# A nanobody at the surface of a HigB toxin

We began with a 126-residue nanobody resting against its target, a HigB family toxin from a type II toxin-antitoxin system of Enterobacteriaceae.

The target: MHVISKEPFEEAAKRYPNDSLAIRALYRLVRETDFSSPAEMLTLIPSLDNFKYRNKWWVLDVGGNNLRVIAYINFVNKRFYVKHIATHADYDKLTRYYRENKE

The starting nanobody: EVQLVESGGGLVQPGGSLRLSCAASGRTSSINSMAWYRQAPGKGRELVAGIDKDGGTDYADSVKGRFTISRDNAKNTLYLQMNSLRPEDTAVYYCAASFFKLVGLGLYREEFFAYWGQGTLVTVSS

Computed backbone of the complex, before any changes:
């Protein structure tokens, strides 16, 4: 897919050094692989799920289940844009924020 | 984190057999794909065999019928049974692991595997 920005991956790799290898591997996998549907992506990344507070936003695990990635994913034009890479605790705060600040 | 440690390498004559092991430790429950790669002197690293958590396997053409990959998910250990060894099988063998389902999807690029062992040397010589 076309990854809109590499910077969120690089920032997360610096912020979470124990997961840096997994974060960089995710970047490379998404950059080098096209997915035509959520079902196709789910076969590769079994943790993929909808992020219910924003249209076309998805969540997936990185570093096993240590970190959550919230991303905008367009399966038609093959674009992938990271919004957040966060711990479970920060993910819960982000979920609350987006629930209270719907579009 | 995941740590991978290979063992079982050594010197063997052509036609012989070896069994390689790779012990995984750390955050192993999230591992989906594991693979064996090898690197001969002066050459790039190449896929030998891969296996997904659900048992899907694939092999390089050069080893089909001679090598068998297997894993014990309870012991977090990857195996490579190498039979009918040839001098061209001489290489450092590396264990690799990923949290993604790769092998059943034909995704074998090295950069998709986040975790690597330090390698074990296999020498096939008279």
């Amino acid at each position: 897919m076309h990854v809109i920005s590499k910077e969120p991956f690089e920032e997360a790799a610096k912020r979470y050094p124990n997961d840096s290898l997994a974060i960089r591997a995710l970047y490379r996998l998404v950059r080098e692989t096209d997915f035509s549907s959520p079902a196709e992506m789910l076969t590769l990344i079994p943790s993929l799920d909808n992020f219910k507070y924003r249209n076309k936003w998805w969540v997936l695990d990185v570093g096993g289940n240590n970190l959550r990635v919230i991303a905008y994913i367009n399966f038609v034009n093959k674009r992938f844009y990271v919004k957040h890479i966060a711990t479970h605790a920060d993910y819960d705060k982000l979920t609350r924020y987006y629930r209270e600040n719907k579009e | 984190e995941v740590q991978l440690v290979e063992s079982g390498g050594g010197l063997v004559q052509p036609g012989g057999s070896l069994r390689l092991s790779c012990a995984a430790s750390g955050r192993t429950s999230s591992i989906n794909s594991m693979a064996w790669y090898r690197q001969a002197p002066g050459k790039g690293r190449e896929l030998v065999a891969g296996i997904d958590k659900d048992g899907g396997t694939d092999y390089a053409d050069s080893v089909k019928g001679r090598f068998t990959i297997s894993r014990d998910n309870a012991k977090n250990t990857l195996y490579l049974q190498m039979n009918s060894l040839r001098p061209e099988d001489t290489a450092v063998y590396y264990c690799a692991a990923s949290f993604f389902k790769l092998v059943g999807l034909g995704l074998y690029r090295e950069e998709f595997f986040a975790y690597w062992g330090q390698g074990t040397l296999v020498t096939v010589s008279s």

The nanobody's CDR3 lay along the target helix bearing L21 through E32 and reached across to target L44 and I45. CDR1 met the target loop from G63 to N66. Numbering runs sequentially along each chain, with no antibody scheme. Every complex was modeled, and every binding outcome was a prediction rather than a measurement.

## The helix face and its neighboring loops

Our first mutant was F100→L in CDR3, where phenylalanine had rested against target L26, L29 and I45. Predicted binding weakened relative to the running best, then the starting design. Leucine's contacts were unknown, because the complex could not be placed reliably. It probably filled this hydrophobic patch less fully than the ring.

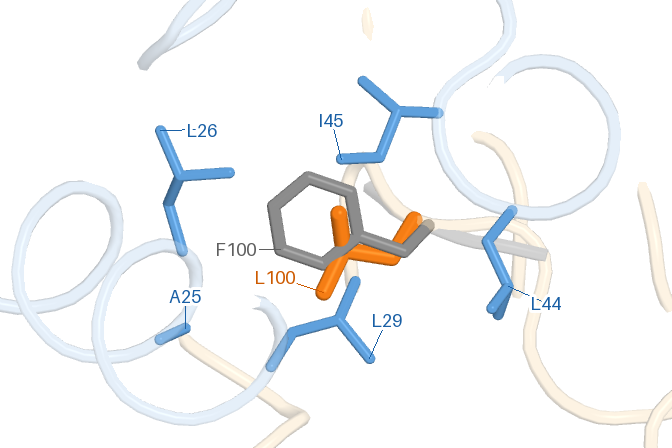
F100→L, with the old side chain gray, the new one orange, and target A25, L26, L29, L44 and I45 blue. Only one of the repeated predictions is pictured each time, with dashes for its possible hydrogen bonds; the text follows the consensus of the predictions, so the two can differ.

In CDR1, R27→N replaced an arginine that formed a salt bridge with target D19, hydrogen-bonded to the G63 backbone and touched N66. Binding under this swap was predicted to be impaired. No dependable structure emerged, but a short, neutral asparagine would presumably lack both the reach and the charge for those contacts.

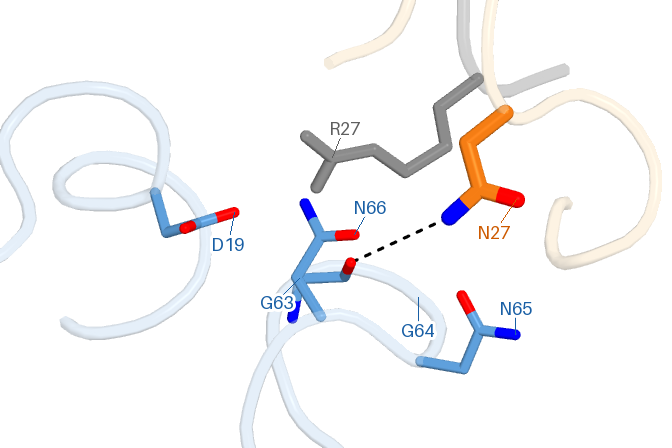
R27→N near target D19 and the G63 to N66 loop.

Next came F99→L with E111→V, both in CDR3. F99 had touched target A22, G63 and G64, while E111 lay against target R28. The prediction classed this mutant as affinity-reducing. Its placement was uncertain, and either swap could have been responsible.

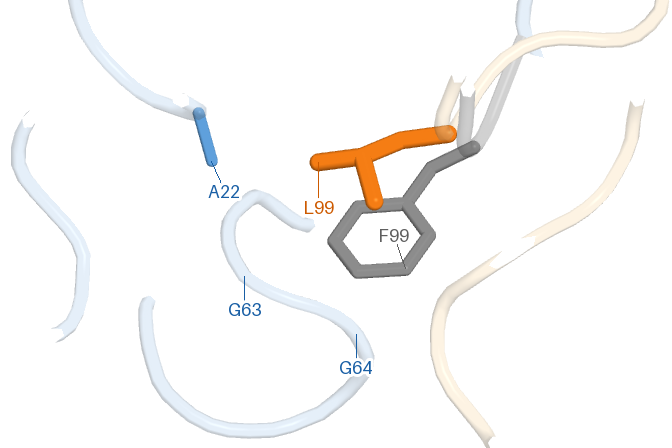
F99→L beside target A22, G63 and G64.

K101→T changed a CDR3 lysine that leaned on target L44 and shared a backbone-to-backbone hydrogen bond with it. The computed verdict was a loss, with no trustworthy contacts to inspect. Threonine could in principle make the same backbone bond, so perhaps it offered L44 too little hydrocarbon surface.

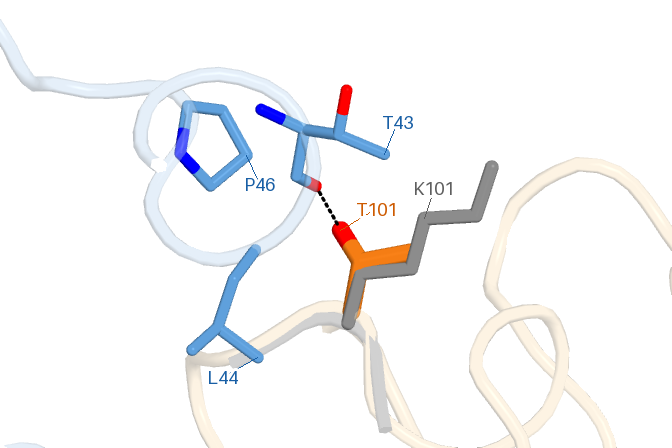
K101→T beside target T43, L44 and P46.

## Around target E32, and out to CDR2

F112→Y added a hydroxyl to the CDR3 ring lying against target R28, L29 and E32. Modeled binding improved relative to the running best, and the swap was carried forward. Tyrosine kept those neighbors and added a hydrogen bond to E32, a plausible source of the gain. Other contacts shifted too: binder L102 and A114 met target L29 and A22 respectively, while binder F99, L107 and Y115 each lost some packing.

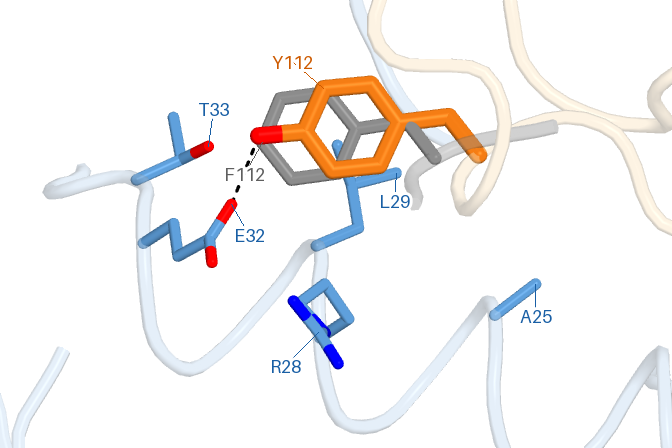
F112→Y among target R28, L29 and E32.

D58→N removed a negative charge from a CDR2 position with no consistent target contact. Predicted binding under this swap was greatly improved, and N58 joined Y112 in the running best. Asparagine made no consistent contact either. Elsewhere, binder F99 traded target G64 for A22, and binder L102 and L105 lost packing. The contacts did not explain the gain.

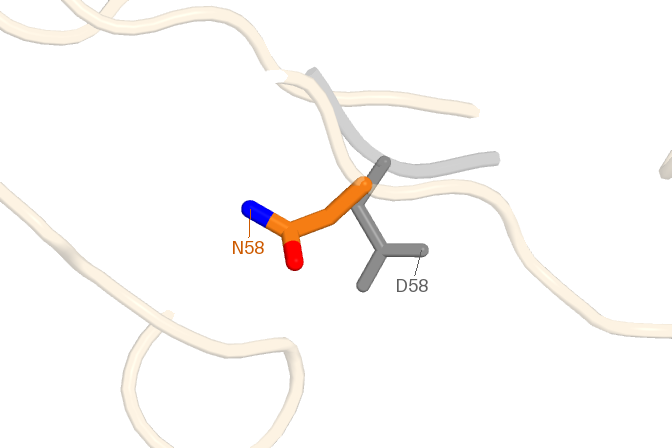
D58→N, with no target residue near enough to be drawn.

Y112→L exchanged the tyrosine that touched target R28 and L29 and hydrogen-bonded to E32. This mutant was classed as strongly affinity-reducing in the prediction. Its binding geometry remained unresolved, but leucine had neither the ring nor the hydroxyl, and both may have mattered.

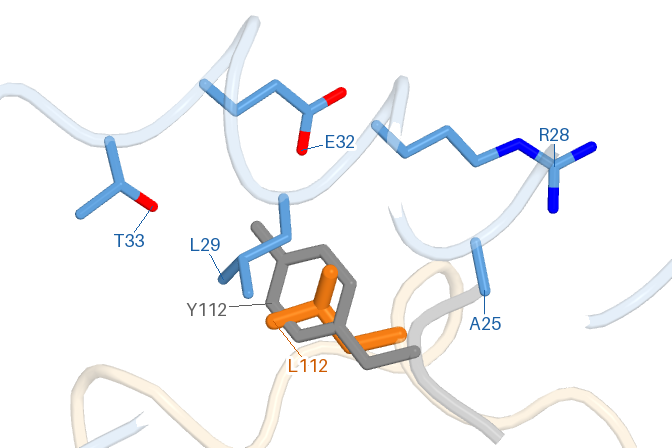
Y112→L facing target R28, L29 and E32.

## Along CDR3

F99→V arrived together with K101→W. The phenylalanine had contacted target A22 and G63, and the lysine had made its backbone bond with target L44. The computed verdict was a large loss, and the model settled on no clear arrangement. Valine might have left a gap, or tryptophan might have crowded its neighbors; we could not separate the two.

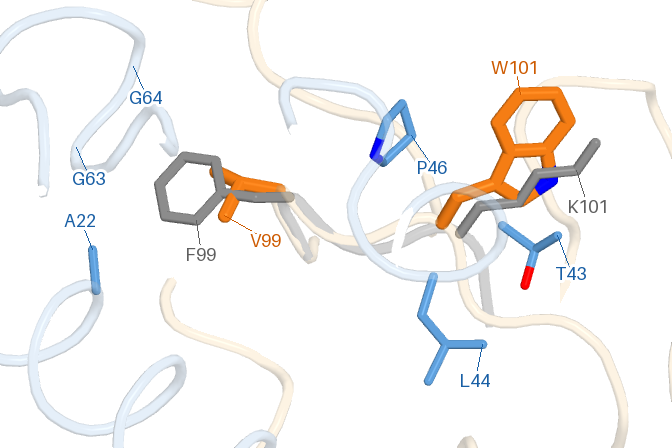
F99→V and K101→W laid onto the earlier design's pose, near target A22, L44 and G63.

Y112→F restored the original residue, now alongside N58, in place of the tyrosine contacting target R28, L29 and E32. Predicted binding weakened sharply relative to the running best. There was no reliable structure, but only the hydroxyl had been removed, which suggested that its bond to E32 mattered.

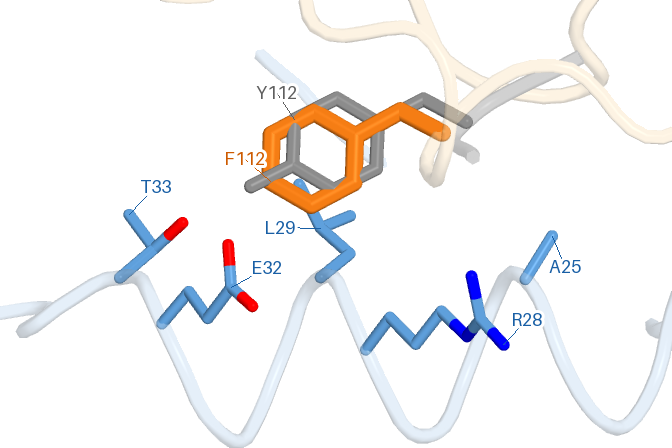
Y112→F beside target R28, L29 and E32.

F99→Y came with K101→I, again changing the ring against target A22 and G63 and the lysine backbone-bonded to target L44. Binding under this pair was predicted to be greatly improved, and both swaps entered the running best. Y99 kept the ring's contacts, reached target V62 and hydrogen-bonded to the A22 backbone. I101 kept the backbone bond and nestled against target T43, L44 and P46. A polar anchor and broader hydrophobic packing were both plausible reasons, which this mutant alone could not distinguish.

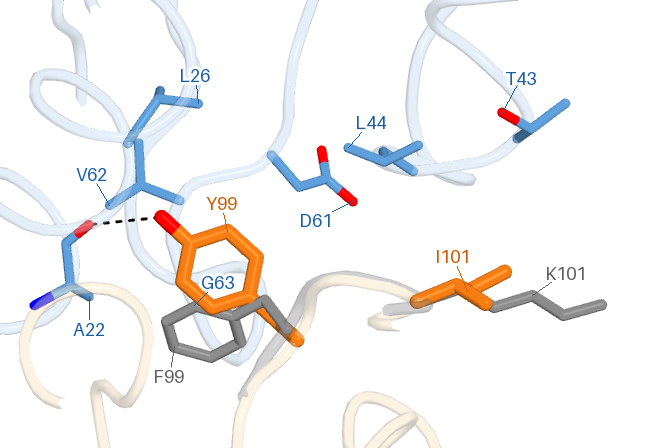
F99→Y and K101→I with target A22, T43, L44, V62 and G63.

Y112→D put an acid where tyrosine had lain against target R28, L29 and E32 and donated its hydrogen bond. The predicted classification was strongly affinity-reducing. No credible placement emerged. Aspartate likely sacrificed the ring's packing while bringing negative charge toward E32.

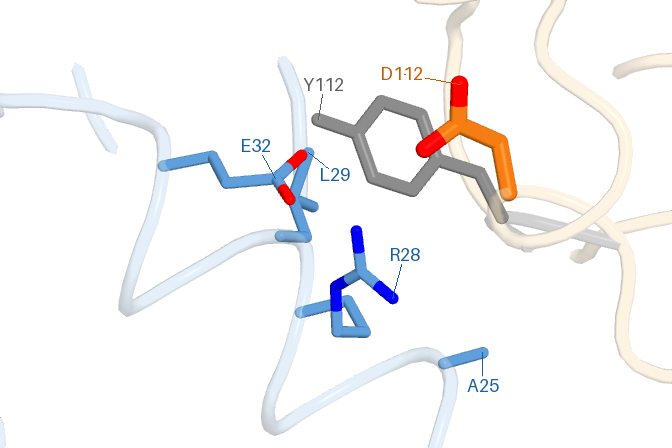
Y112→D laid onto the earlier design's pose, by target R28, L29 and E32.

## Between target A22 and I45

Y99→V was paired with A114→Y. Both old residues had touched target A22, and Y99 had also bonded to its backbone and contacted V62 and G63. The modeled verdict was a large loss, with the new contacts undetermined. Losing the tyrosine at 99, forcing bulk into alanine's place at 114, or both could have been the cause.

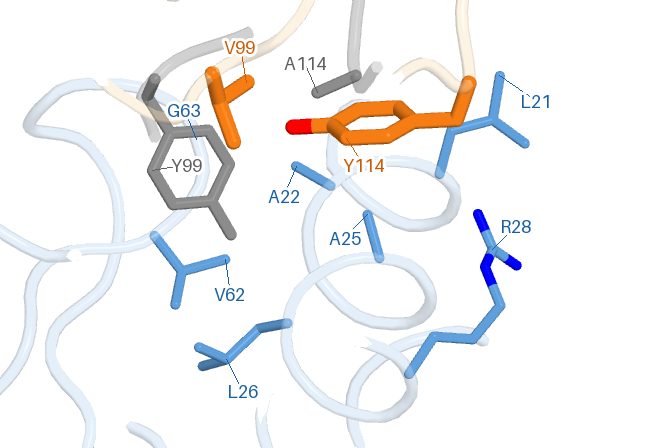
Y99→V and A114→Y near target L21, A22, V62 and G63.

F100→W enlarged the ring seated among target A25, L26, L29 and I45. Computed binding weakened greatly relative to the running best. The complex could not be modeled with confidence, but tryptophan's double ring may have been too large for this patch.

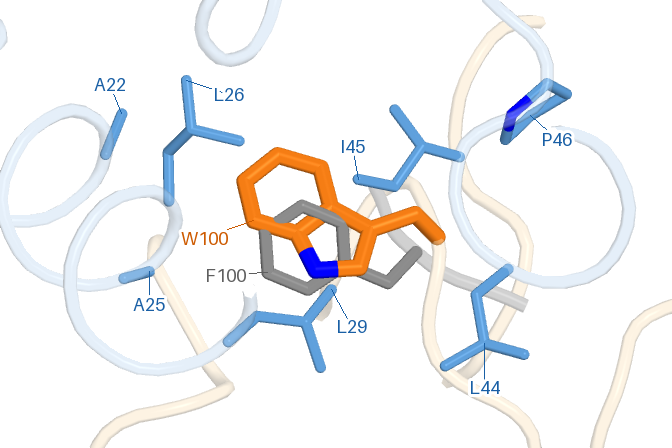
F100→W laid onto the earlier design's pose, among target A25, L26, L29 and I45.

Y99→A cut back the tyrosine that hydrogen-bonded to target A22 and touched V62 and G63. Binding under this swap was predicted to be severely impaired. Alanine only grazed target P46, while binder Y115 lost target G63 and binder A114 gained target L21. A methyl group apparently could not span the space from helix to loop.

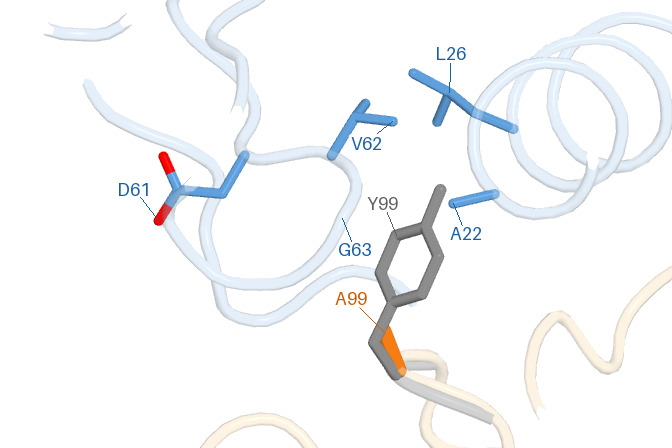
Y99→A with target A22, V62 and G63.

F100→L was then tried on this newer background, where the ring contacted target A25, L26, L29 and I45. The prediction classed it as strongly affinity-reducing. Leucine held A25 and L29 but missed L26 and I45, and binder Y115 lost target G63. Taken with tryptophan, this suggested that the patch selected for size and shape as well as hydrophobicity.

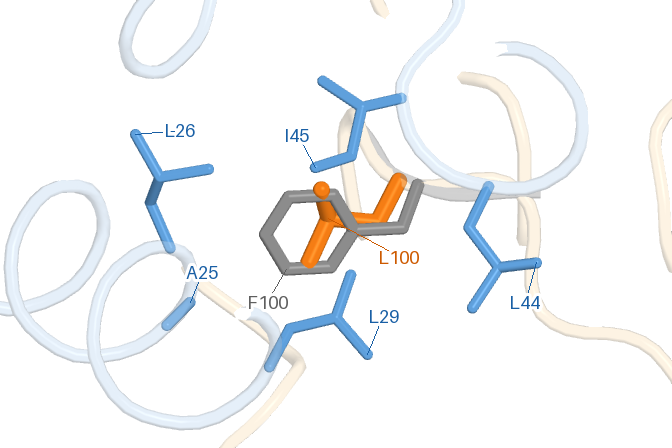
F100→L among target A25, L26, L29 and I45.

## The charged patch and the region around target P46

E111→K reversed the charge of a glutamate that lay against target R28 and close to target E32. The computed verdict was a large loss, and lysine's position was uncertain. Although a positive charge might have suited E32, repulsion from R28 may have outweighed that benefit.

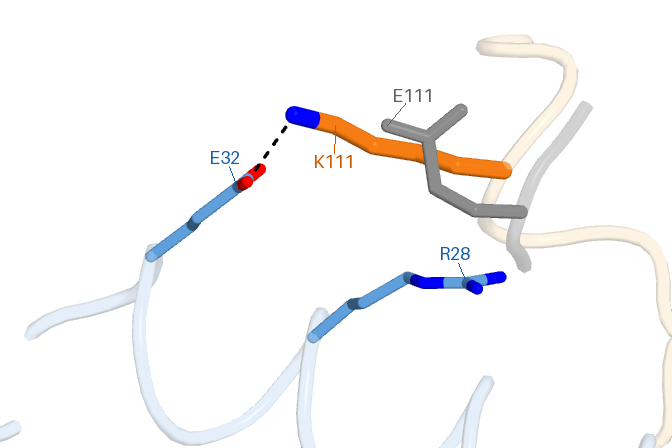
E111→K near target R28 and E32.

I101→K put lysine back where isoleucine had touched target T43, L44 and P46. Predicted binding was essentially unchanged relative to the running best, which kept I101. Lysine retained the backbone bond to L44 but lost the packing. That packing therefore seemed dispensable, pointing to Y99 as the main contributor in the earlier pair.

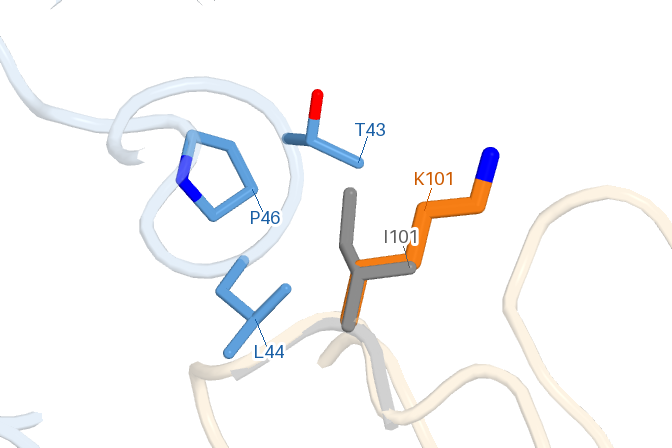
I101→K beside target T43, L44 and P46.

R109→Y replaced the CDR3 arginine that formed a salt bridge with target E32. Binding under this swap was expected to be severely impaired. The model offered no firm geometry, but a neutral tyrosine could not supply the charge pairing, which was the likely cost.

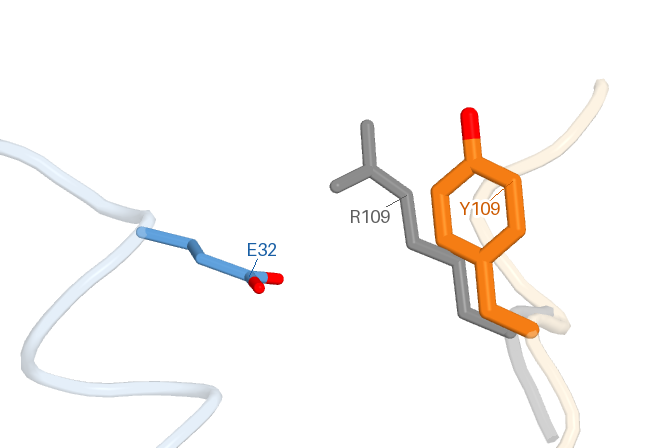
R109→Y laid onto the earlier design's pose, near target E32.

In CDR1, N32→T changed a binder asparagine that only brushed target P46. This mutant was predicted to be roughly affinity-neutral and was not kept. Threonine made the same glancing contact, so this position probably contributed little with either residue.

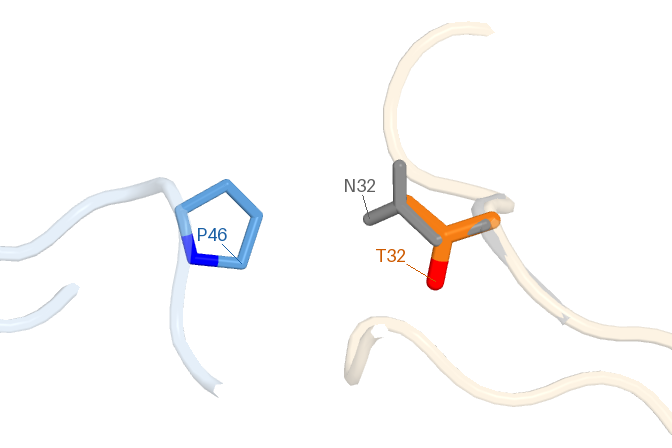
N32→T near target P46.

## The interface as a whole

The best design overall carried D58→N, F99→Y, K101→I and F112→Y. Its modeled interface was confident, and its predicted binding was far better than that of the starting design.

Its sequence: EVQLVESGGGLVQPGGSLRLSCAASGRTSSINSMAWYRQAPGKGRELVAGIDKDGGTNYADSVKGRFTISRDNAKNTLYLQMNSLRPEDTAVYYCAASYFILVGLGLYREEYFAYWGQGTLVTVSS

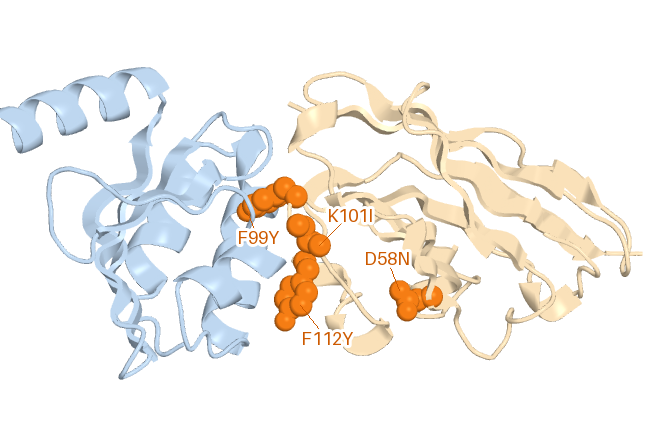
The whole final complex, with the target pale blue, the binder pale orange, and side chains that differ from the start as orange spheres.

So what did this target want? The predictions favored three aromatic residues in CDR3: tyrosine at 99 to bond to the target's A22 backbone, phenylalanine at 100 to fit its hydrophobic patch, and tyrosine at 112 to bond to its E32. Around them, they favored complementary charges, with binder R109 opposite target E32 and binder E111 beside target R28.

At binder position 101, isoleucine and lysine both supported the backbone bond to target L44, whereas threonine fared worse. Arginine was preferred to asparagine at 27, although in the final model it simply rested against target G64. Asparagine was strongly favored over aspartate at 58, for no reason evident in the contacts.

The predictions argued against shrinking any of the three aromatics, enlarging 100 to tryptophan, removing the hydroxyl at 112, giving up the arginine at 109, or reversing the charge at 111.